The target is a DUF3223 domain-containing protein from Corynebacterium.

Target sequence: MTYHVGGIDFPTKKAATEHARSVLYRWPPKLPIHGPDAVFIRDLLTHHPFAEDKIGGGVHTVFIDFGDYGHRHFNVRRVDGTVDNFSIKQCVGALIESEGVA

Starting antibody Fv, with the heavy chain (HC) and light chain (LC) each numbered sequentially: VH: QVQLQQPGAELVKPGASVKLSCKASGYTSTSYFMHWVKQRPGRGLEWIGRIFTRKGKAAYNEKFKSKATLTVDKPSSTAYMALSSLTSADSAVYYCARQSVLGVPAMDYWGQGTTLTVSS VL: QAVVTQESALTTSPGETVTLTCRSSTGIGKNREAANWVQEKPDHLFTGLIGGTSNRMPGVPARFSGSLIGDKAALTITGGQTEDEAIYFCALIKPKGIVFGGGTKLTVL

The two are predicted to dock like this:
Amino acid sequence: MTYHVGGIDFPTKKAATEHARSVLYRWPPKLPIHGPDAVFIRDLLTHHPFAEDKIGGGVHTVFIDFGDYGHRHFNVRRVDGTVDNFSIKQCVGALIESEGVA
Amino acid sequence: QVQLQQPGAELVKPGASVKLSCKASGYTSTSYFMHWVKQRPGRGLEWIGRIFTRKGKAAYNEKFKSKATLTVDKPSSTAYMALSSLTSADSAVYYCARQSVLGVPAMDYWGQGTTLTVSS
Amino acid sequence: QAVVTQESALTTSPGETVTLTCRSSTGIGKNREAANWVQEKPDHLFTGLIGGTSNRMPGVPARFSGSLIGDKAALTITGGQTEDEAIYFCALIKPKGIVFGGGTKLTVL
Repeated sequence: MTYHVGGIDFPTKKAATEHARSVLYRWPPKLPIHGPDAVFIRDLLTHHPFAEDKIGGGVHTVFIDFGDYGHRHFNVRRVDGTVDNFSIKQCVGALIESEGVA
Repeated sequence: QVQLQQPGAELVKPGASVKLSCKASGYTSTSYFMHWVKQRPGRGLEWIGRIFTRKGKAAYNEKFKSKATLTVDKPSSTAYMALSSLTSADSAVYYCARQSVLGVPAMDYWGQGTTLTVSS
Repeated sequence: QAVVTQESALTTSPGETVTLTCRSSTGIGKNREAANWVQEKPDHLFTGLIGGTSNRMPGVPARFSGSLIGDKAALTITGGQTEDEAIYFCALIKPKGIVFGGGTKLTVL
């Protein structure tokens, strides 16, 4: 049993969290994330409890910015140019195990 | 290949309700919006609403909030639109159309449409 | 409420290049709204052509292209074919829903 996010299978939620944190620190803040990392973060976002509100009419880009205390967090820029942030913990916490589909 | 399968026709009486279906096949992700669109003869297209198939949360055009209810059955990969208190103004072709949320927002696949006839 | 405006009708000939336009009262490129082009052929056959303003959907012939021209979305048919005679709808995907244009009837003589 695994957790499938953005084309990657994780044996545990902890492994998925660790991967998300590696992306969080791999990319420069304020610039769009590209490539396989963007695919992963976009799919991770779809698991958020409020994914519909975060996505709005569609995702333009995902990127990293700083919170109130200087901590890195993921952000989504929607197709209308508005932005919002989202939590790794809330996304990973909502993951459901794959049903054994190879 | 992605396919959206809709029944071709429904005939119902005024005042009744109907539940229109849209069965999706040919993909493995539940991360998309399913949109519902109304078309009457000689008229344009009207957006009714959308449902996020992973969470089942719907959003509606204000015009249709009291008319339409959108649901999804994830095990069968089927989206539904229930229309209530039917009148002749509800006679139309109704389409489902998919929008991906993982990439560029695109309405990539359309159902063949269901022709709803509301008649005595 | 945004209003999406398209030419009501256009005429072209086989082999000619024709451009259909789609304007929003609230702007297209300035708001990063995703313009979609959808083809309607007889008997309610709808085919998605272009999404995200410029991305051709799988299986769509290369003669169809999407772009932004100023404040308009554009669908260009390069070397039009007789089977391209259809109604073409612009759809703008917005956070609160989709706004459709009135459609352009393209006649290919």

Binding has not been measured; all structures and outcomes here are computed predictions.

Think of HC F52I, in CDR-H2, as a predicted downgrade to binding from the starting sequence. HC F52 rests against target T46, A51 and E52, whereas the isoleucine variant cannot be placed reliably on the target. A smaller, branched side chain probably cannot cover the same surface as the flat ring. The starting sequence remains the parent sequence, on which the next design is built.

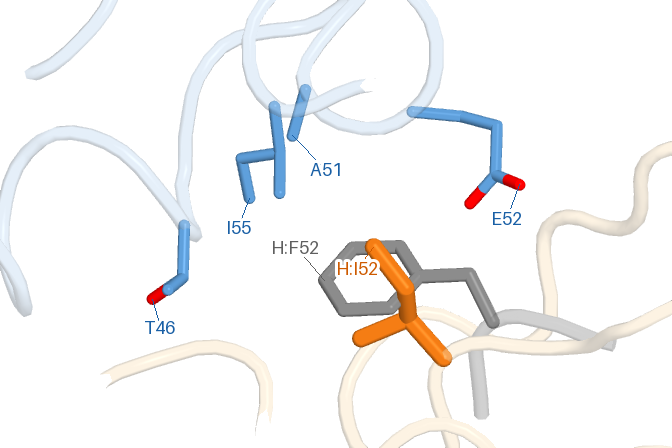
HC F52I beside target T46, A51, E52 and I55, with the old side chain gray, the new one orange and target residues blue. Dashes in these pictures mark polar contacts in a single prediction; a bond that most other predictions lack is treated as absent in the text.

Carrying HC L102F, in CDR-H3, the binder is predicted to bind better than the parent sequence. The leucine lies against target D43, while the phenylalanine reaches R42, T46 and V59, whose nonpolar portions plausibly make better partners than an acidic side chain. Elsewhere, HC V101 gains a backbone hydrogen bond with target V59, HC F52 meets I55 and HC R54 meets T46, although LC E33 loses its backbone bond to V79. The substitution is carried forward.

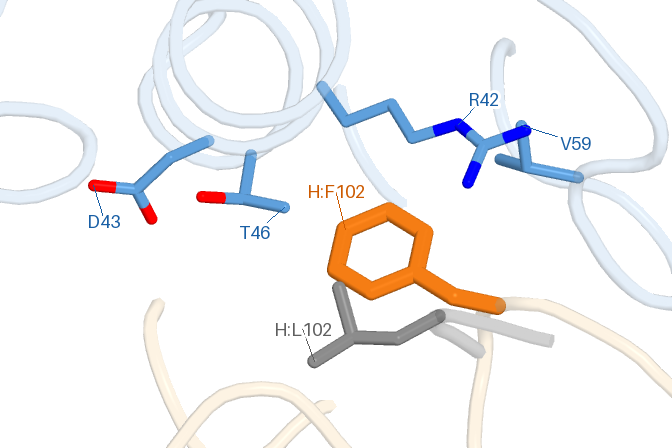
HC L102F with target R42, D43, T46 and V59, the old binder overlaid on the new pose.

The LC E33F variant's modelled binding roughly parallels that of the parent sequence. In CDR-L1, a glutamate that only grazes target D80 becomes a ring lying against H60 and V79. Trading an acid near another acid for nonpolar contact looks sensible, but it brings no clear benefit here and is not kept.

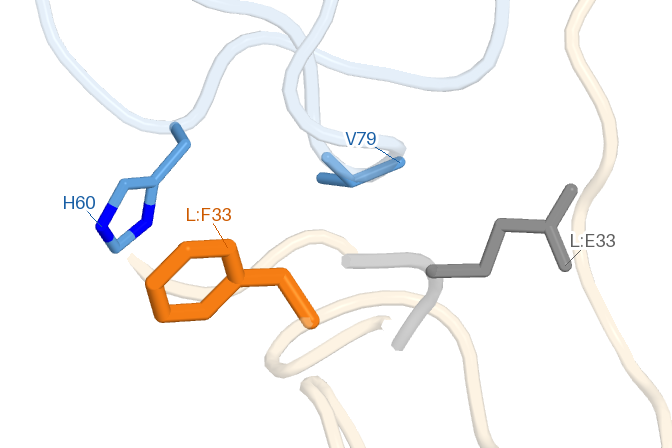
LC E33F with target H60 and V79, the old binder overlaid on the new pose.

Think of HC Y32S as a step down in predicted binding. Neither tyrosine nor serine at this CDR-H1 position holds a lasting contact with the target, so the contacts do not explain the loss. The ring may support the loop that presents its neighbours, HC S31 and HC F33. The tyrosine stays.

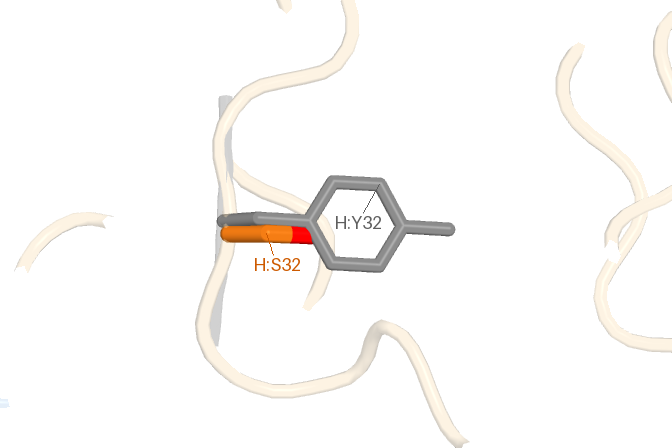
HC Y32S, with no target residue near enough to draw.

With HC F102L/LC K94L, the binder is greatly impaired in predicted binding relative to the parent sequence. HC L102 still touches target R42 and hydrogen-bonds to it through its own backbone, but gives up T46 and V59. LC position 94, in CDR-L3, only skims target G57 as either lysine or leucine. HC F52 also loses target A51, while LC E33 picks up H60. The cost cannot be divided between the two substitutions, and neither is kept.

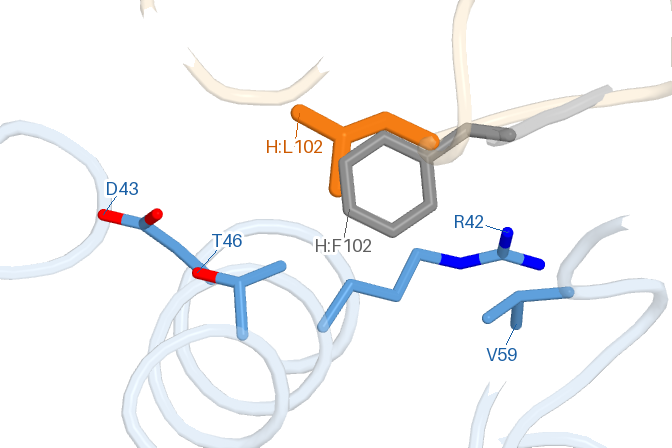
HC F102L with target R42, D43, T46 and V59.

The HC K55S/LC E33F variant is predicted to outperform the parent sequence in binding. In CDR-H2, the lysine's hydrogen bond to the backbone of target H47 gives way to one from serine to E52, and LC F33 settles against target V79. HC K57 gains a hydrogen bond to the backbone of target P49, and HC P105 contacts G58. Since LC E33F alone is about neutral on the same parent sequence, the gain likely comes from the short, polar serine or from the pairing. Both substitutions are carried forward.

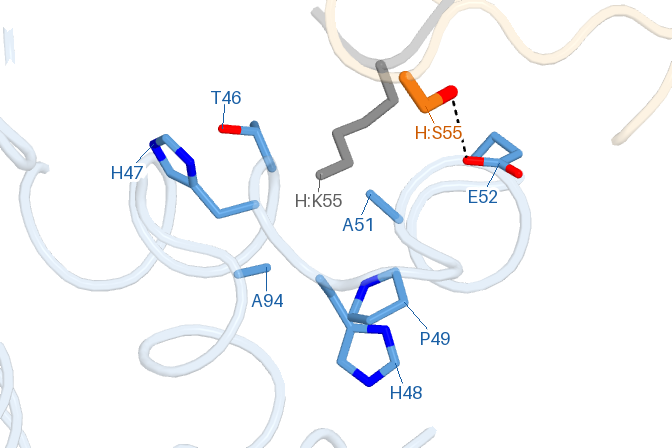
HC K55S among target residues including T46, H47, P49 and E52.

Think of HC R50L as a major downgrade to predicted binding. This CDR-H2 arginine only brushes target E52 and G56, yet with leucine the model finds no dependable arrangement of the complex. A long, positive side chain may suit the nearby acid and backbone carbonyl in a way leucine cannot. The arginine stays.

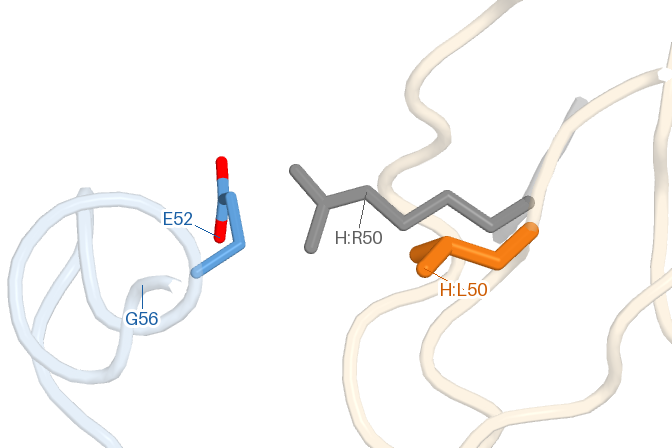
HC R50L with target E52 and G56, the variant overlaid on the parent sequence's pose.

Carrying LC N31Y, the binder is expected to bind far less well than the parent sequence. The CDR-L1 asparagine has only a glancing contact with target D80, and the tyrosine a similarly faint one with V79. LC A34 gains contact with target V79 and LC P95 with D80, so lost contacts do not account for the drop. The bulky ring might disturb the loop, and it is not adopted.

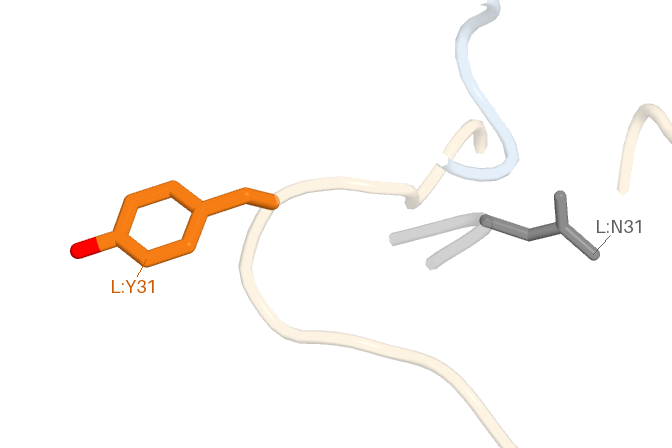
LC N31Y, the old binder overlaid on the new pose, with no target residue near enough to draw.

The LC K96A variant's computed binding falls far below that of the parent sequence. This CDR-L3 lysine forms a salt bridge with target D53. Alanine has neither the reach nor the charge to replace it and makes no stable contact, so the missing ion pair is the likely cause. The lysine is retained.

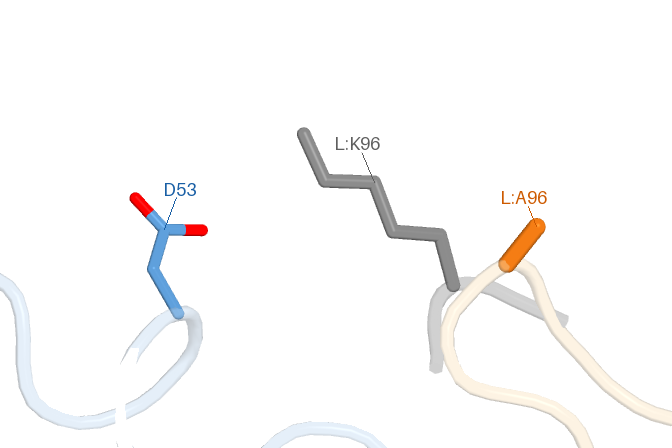
LC K96A with target D53.

Think of HC F33R/P105V as a large setback for predicted binding. In the parent sequence, HC F33 of CDR-H1 covers target E52 and I55, and HC P105 of CDR-H3 sits against G58 and V79. The variant has no trustworthy placement. A charge beside target I55 could be unwelcome, and losing proline could loosen CDR-H3, but this design does not separate the two effects. Both substitutions are dropped.

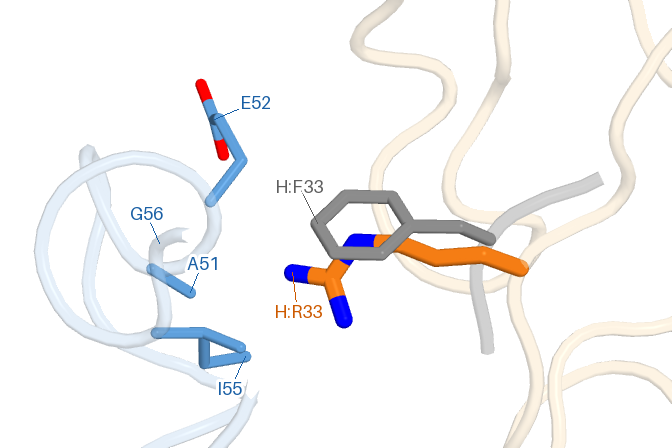
HC F33R with target A51, E52, I55 and G56, the variant overlaid on the parent sequence's pose.

With HC F52V, the binder's modelled binding is severely impaired relative to the parent sequence. The ring now spans target T46, A51, E52 and I55, and valine leaves the binding mode unresolved. As with isoleucine earlier, the result suggests that being hydrophobic is not enough here and that the ring's breadth matters. HC F52 stays.

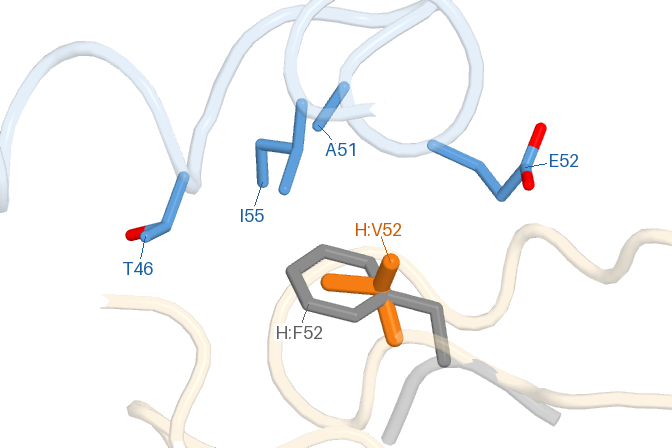
HC F52V with target T46, A51, E52 and I55.

The HC V101I variant outperforms the parent sequence in predicted binding. At this CDR-H3 position, both residues lean on target I55 and share a backbone-to-backbone hydrogen bond with V59. The partners are unchanged, so the explanation is an inference: isoleucine's extra carbon may fill the space beside target I55 more snugly, while its similar branching preserves the backbone geometry. The substitution joins the parent sequence.

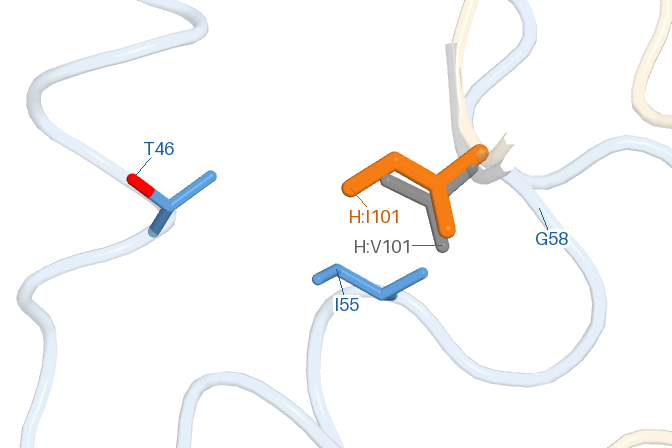
HC V101I with target T46, I55 and G58.

Think of HC R50L/I101T as a steep downgrade to expected binding. In the parent sequence, HC R50 now donates a hydrogen bond to the backbone of target G56, which the leucine side chain cannot do. Threonine would also put a hydroxyl where HC I101 meets the nonpolar target I55. The variant cannot be positioned with confidence, but HC R50L alone has that effect in an earlier design, so the threonine's share is unknown. Neither is kept.

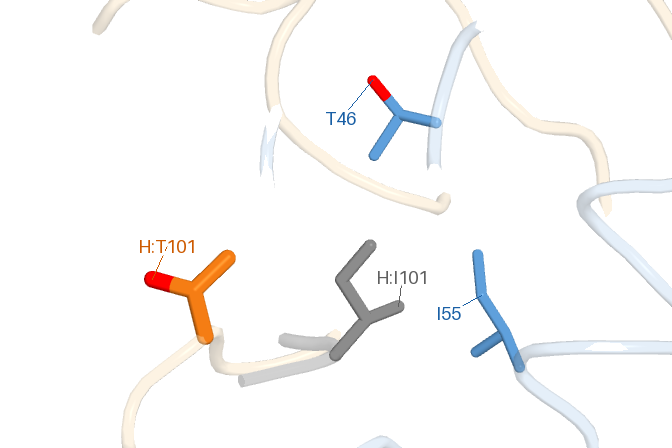
HC I101T with target T46 and I55, the variant overlaid on the parent sequence's pose.

Carrying HC F102L alone, the binder is about unchanged in predicted binding from the parent sequence. Leucine touches target R42 and D43 in place of R42, T46 and V59. HC F33 loses target E52, and HC F52 loses A51 and I55, but new hydrogen bonds may compensate: HC S31 to target D43 and T46, and the HC I101 backbone to R42. Phenylalanine stays, though its earlier advantage appears to depend on the surrounding sequence.

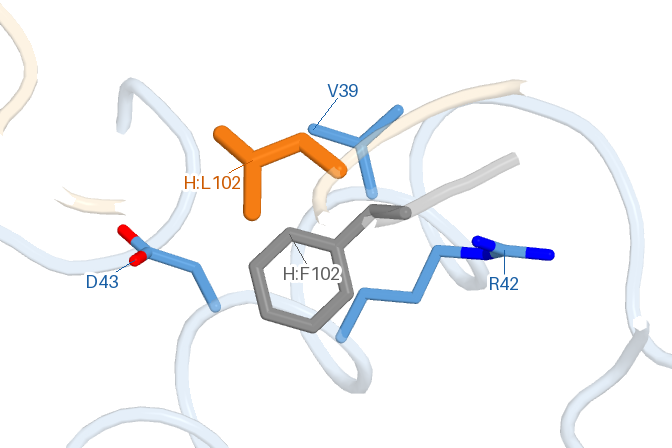
HC F102L with target V39, R42 and D43, the old binder overlaid on the new pose.

The HC A58T variant underperforms the parent sequence in computed binding by a wide margin. Neither residue at this CDR-H2 position has a persistent target contact. HC K57 even gains a salt bridge with target E52, and LC F33 reaches H60, so the contacts leave the loss unexplained. The branched threonine might strain the loop. Alanine is retained.

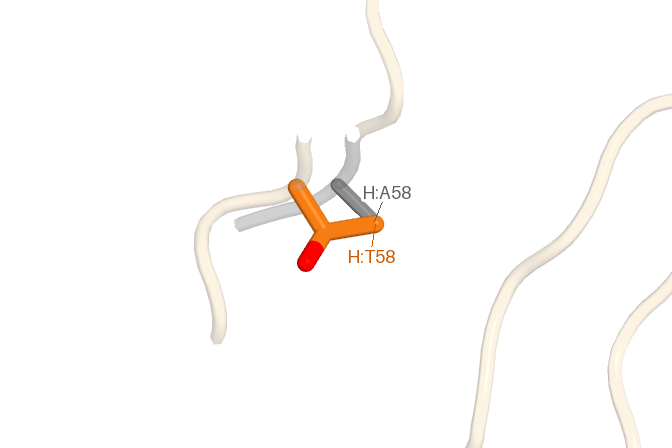
HC A58T, with no target residue near enough to draw.

Think of HC F52R/S55A as a downgrade to modelled binding. The arginine still lies along target E52 and I55, adding a salt bridge to E52 and a hydrogen bond to the T46 backbone, but it no longer covers A51. Alanine removes the serine's bond to target E52. Among other shifts, HC S31 loses target T46, HC K57 loses P49, and HC F33 trades E52 for G57. The new polar contacts apparently do not repay these losses, although neither substitution can be blamed alone. The parent sequence stands.

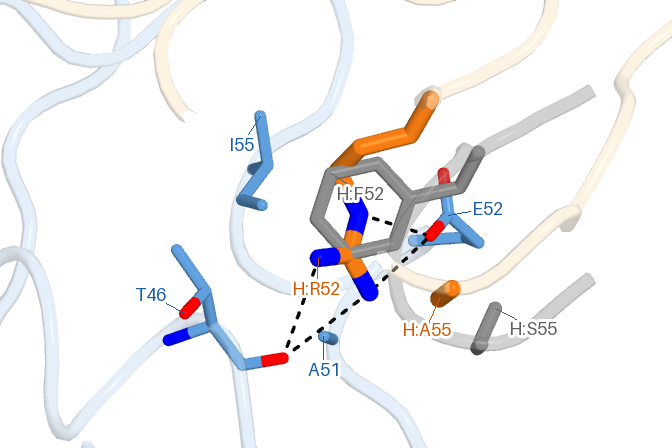
HC F52R/S55A with target T46, A51, E52 and I55.

With LC I93L, the binder is predicted to bind less well than the parent sequence. Both isomers at this CDR-L3 position contact target G57. HC P105 gains target V59, and LC F33 gains H60 and a backbone bond with V79, so the contacts offer no clear reason for the decline. Isoleucine's shape may simply fit better against the glycine, and it stays.

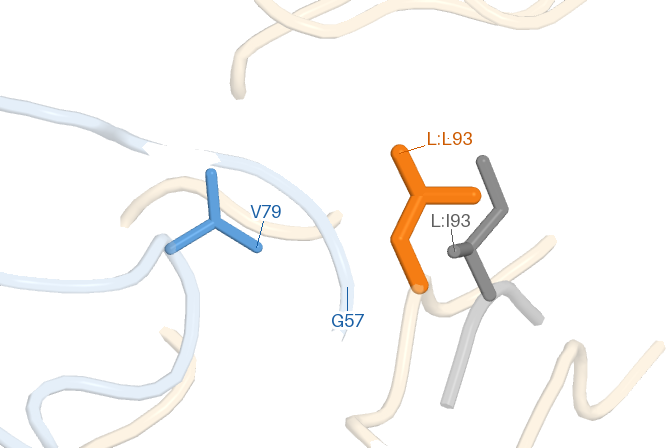
LC I93L with target G57 and V79.

The best design overall carries HC K55S/V101I/L102F and LC E33F. It is predicted to bind far better than the starting sequence, and its interface is modelled with confidence.

Final sequence: VH: QVQLQQPGAELVKPGASVKLSCKASGYTSTSYFMHWVKQRPGRGLEWIGRIFTRSGKAAYNEKFKSKATLTVDKPSSTAYMALSSLTSADSAVYYCARQSIFGVPAMDYWGQGTTLTVSS VL: QAVVTQESALTTSPGETVTLTCRSSTGIGKNRFAANWVQEKPDHLFTGLIGGTSNRMPGVPARFSGSLIGDKAALTITGGQTEDEAIYFCALIKPKGIVFGGGTKLTVL

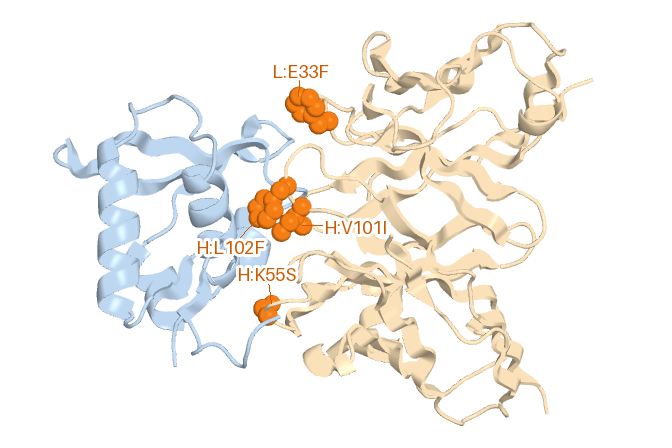
The whole final complex, with the target pale blue, the binder pale orange, and the side chains of HC K55S/V101I/L102F and LC E33F as orange spheres.

The predictions favor a binder that covers the target's helical surface at T46, A51, E52 and I55 with broad nonpolar side chains. That means phenylalanine at HC 52, accompanied by HC F33, and isoleucine over valine at HC 101, where the backbone pairs with target V59. At HC 102, phenylalanine suits target R42, T46 and V59, although leucine does about as well in the final sequence. The target's loops at G57, G58 and V79 are met by LC I93, HC P105 and LC F33, the last with no demonstrated benefit of its own.

Around this core, the predictions favor well-placed polar groups: arginine at HC 50 for the backbone of target G56, probably serine at HC 55 for E52, and lysine at LC 96, which pairs with D53 in an intermediate design. HC R54, HC K57 and HC Q99 add further polar contacts but are untested by substitution.

The changes to avoid, by these predictions, are smaller aliphatic residues at HC 52, loss of the basic side chains at HC 50 or LC 96, and leucine at LC 93. Positions with little or no target contact also call for care, since HC Y32S, HC A58T and LC N31Y all lower predicted binding, the last two despite adding contacts elsewhere.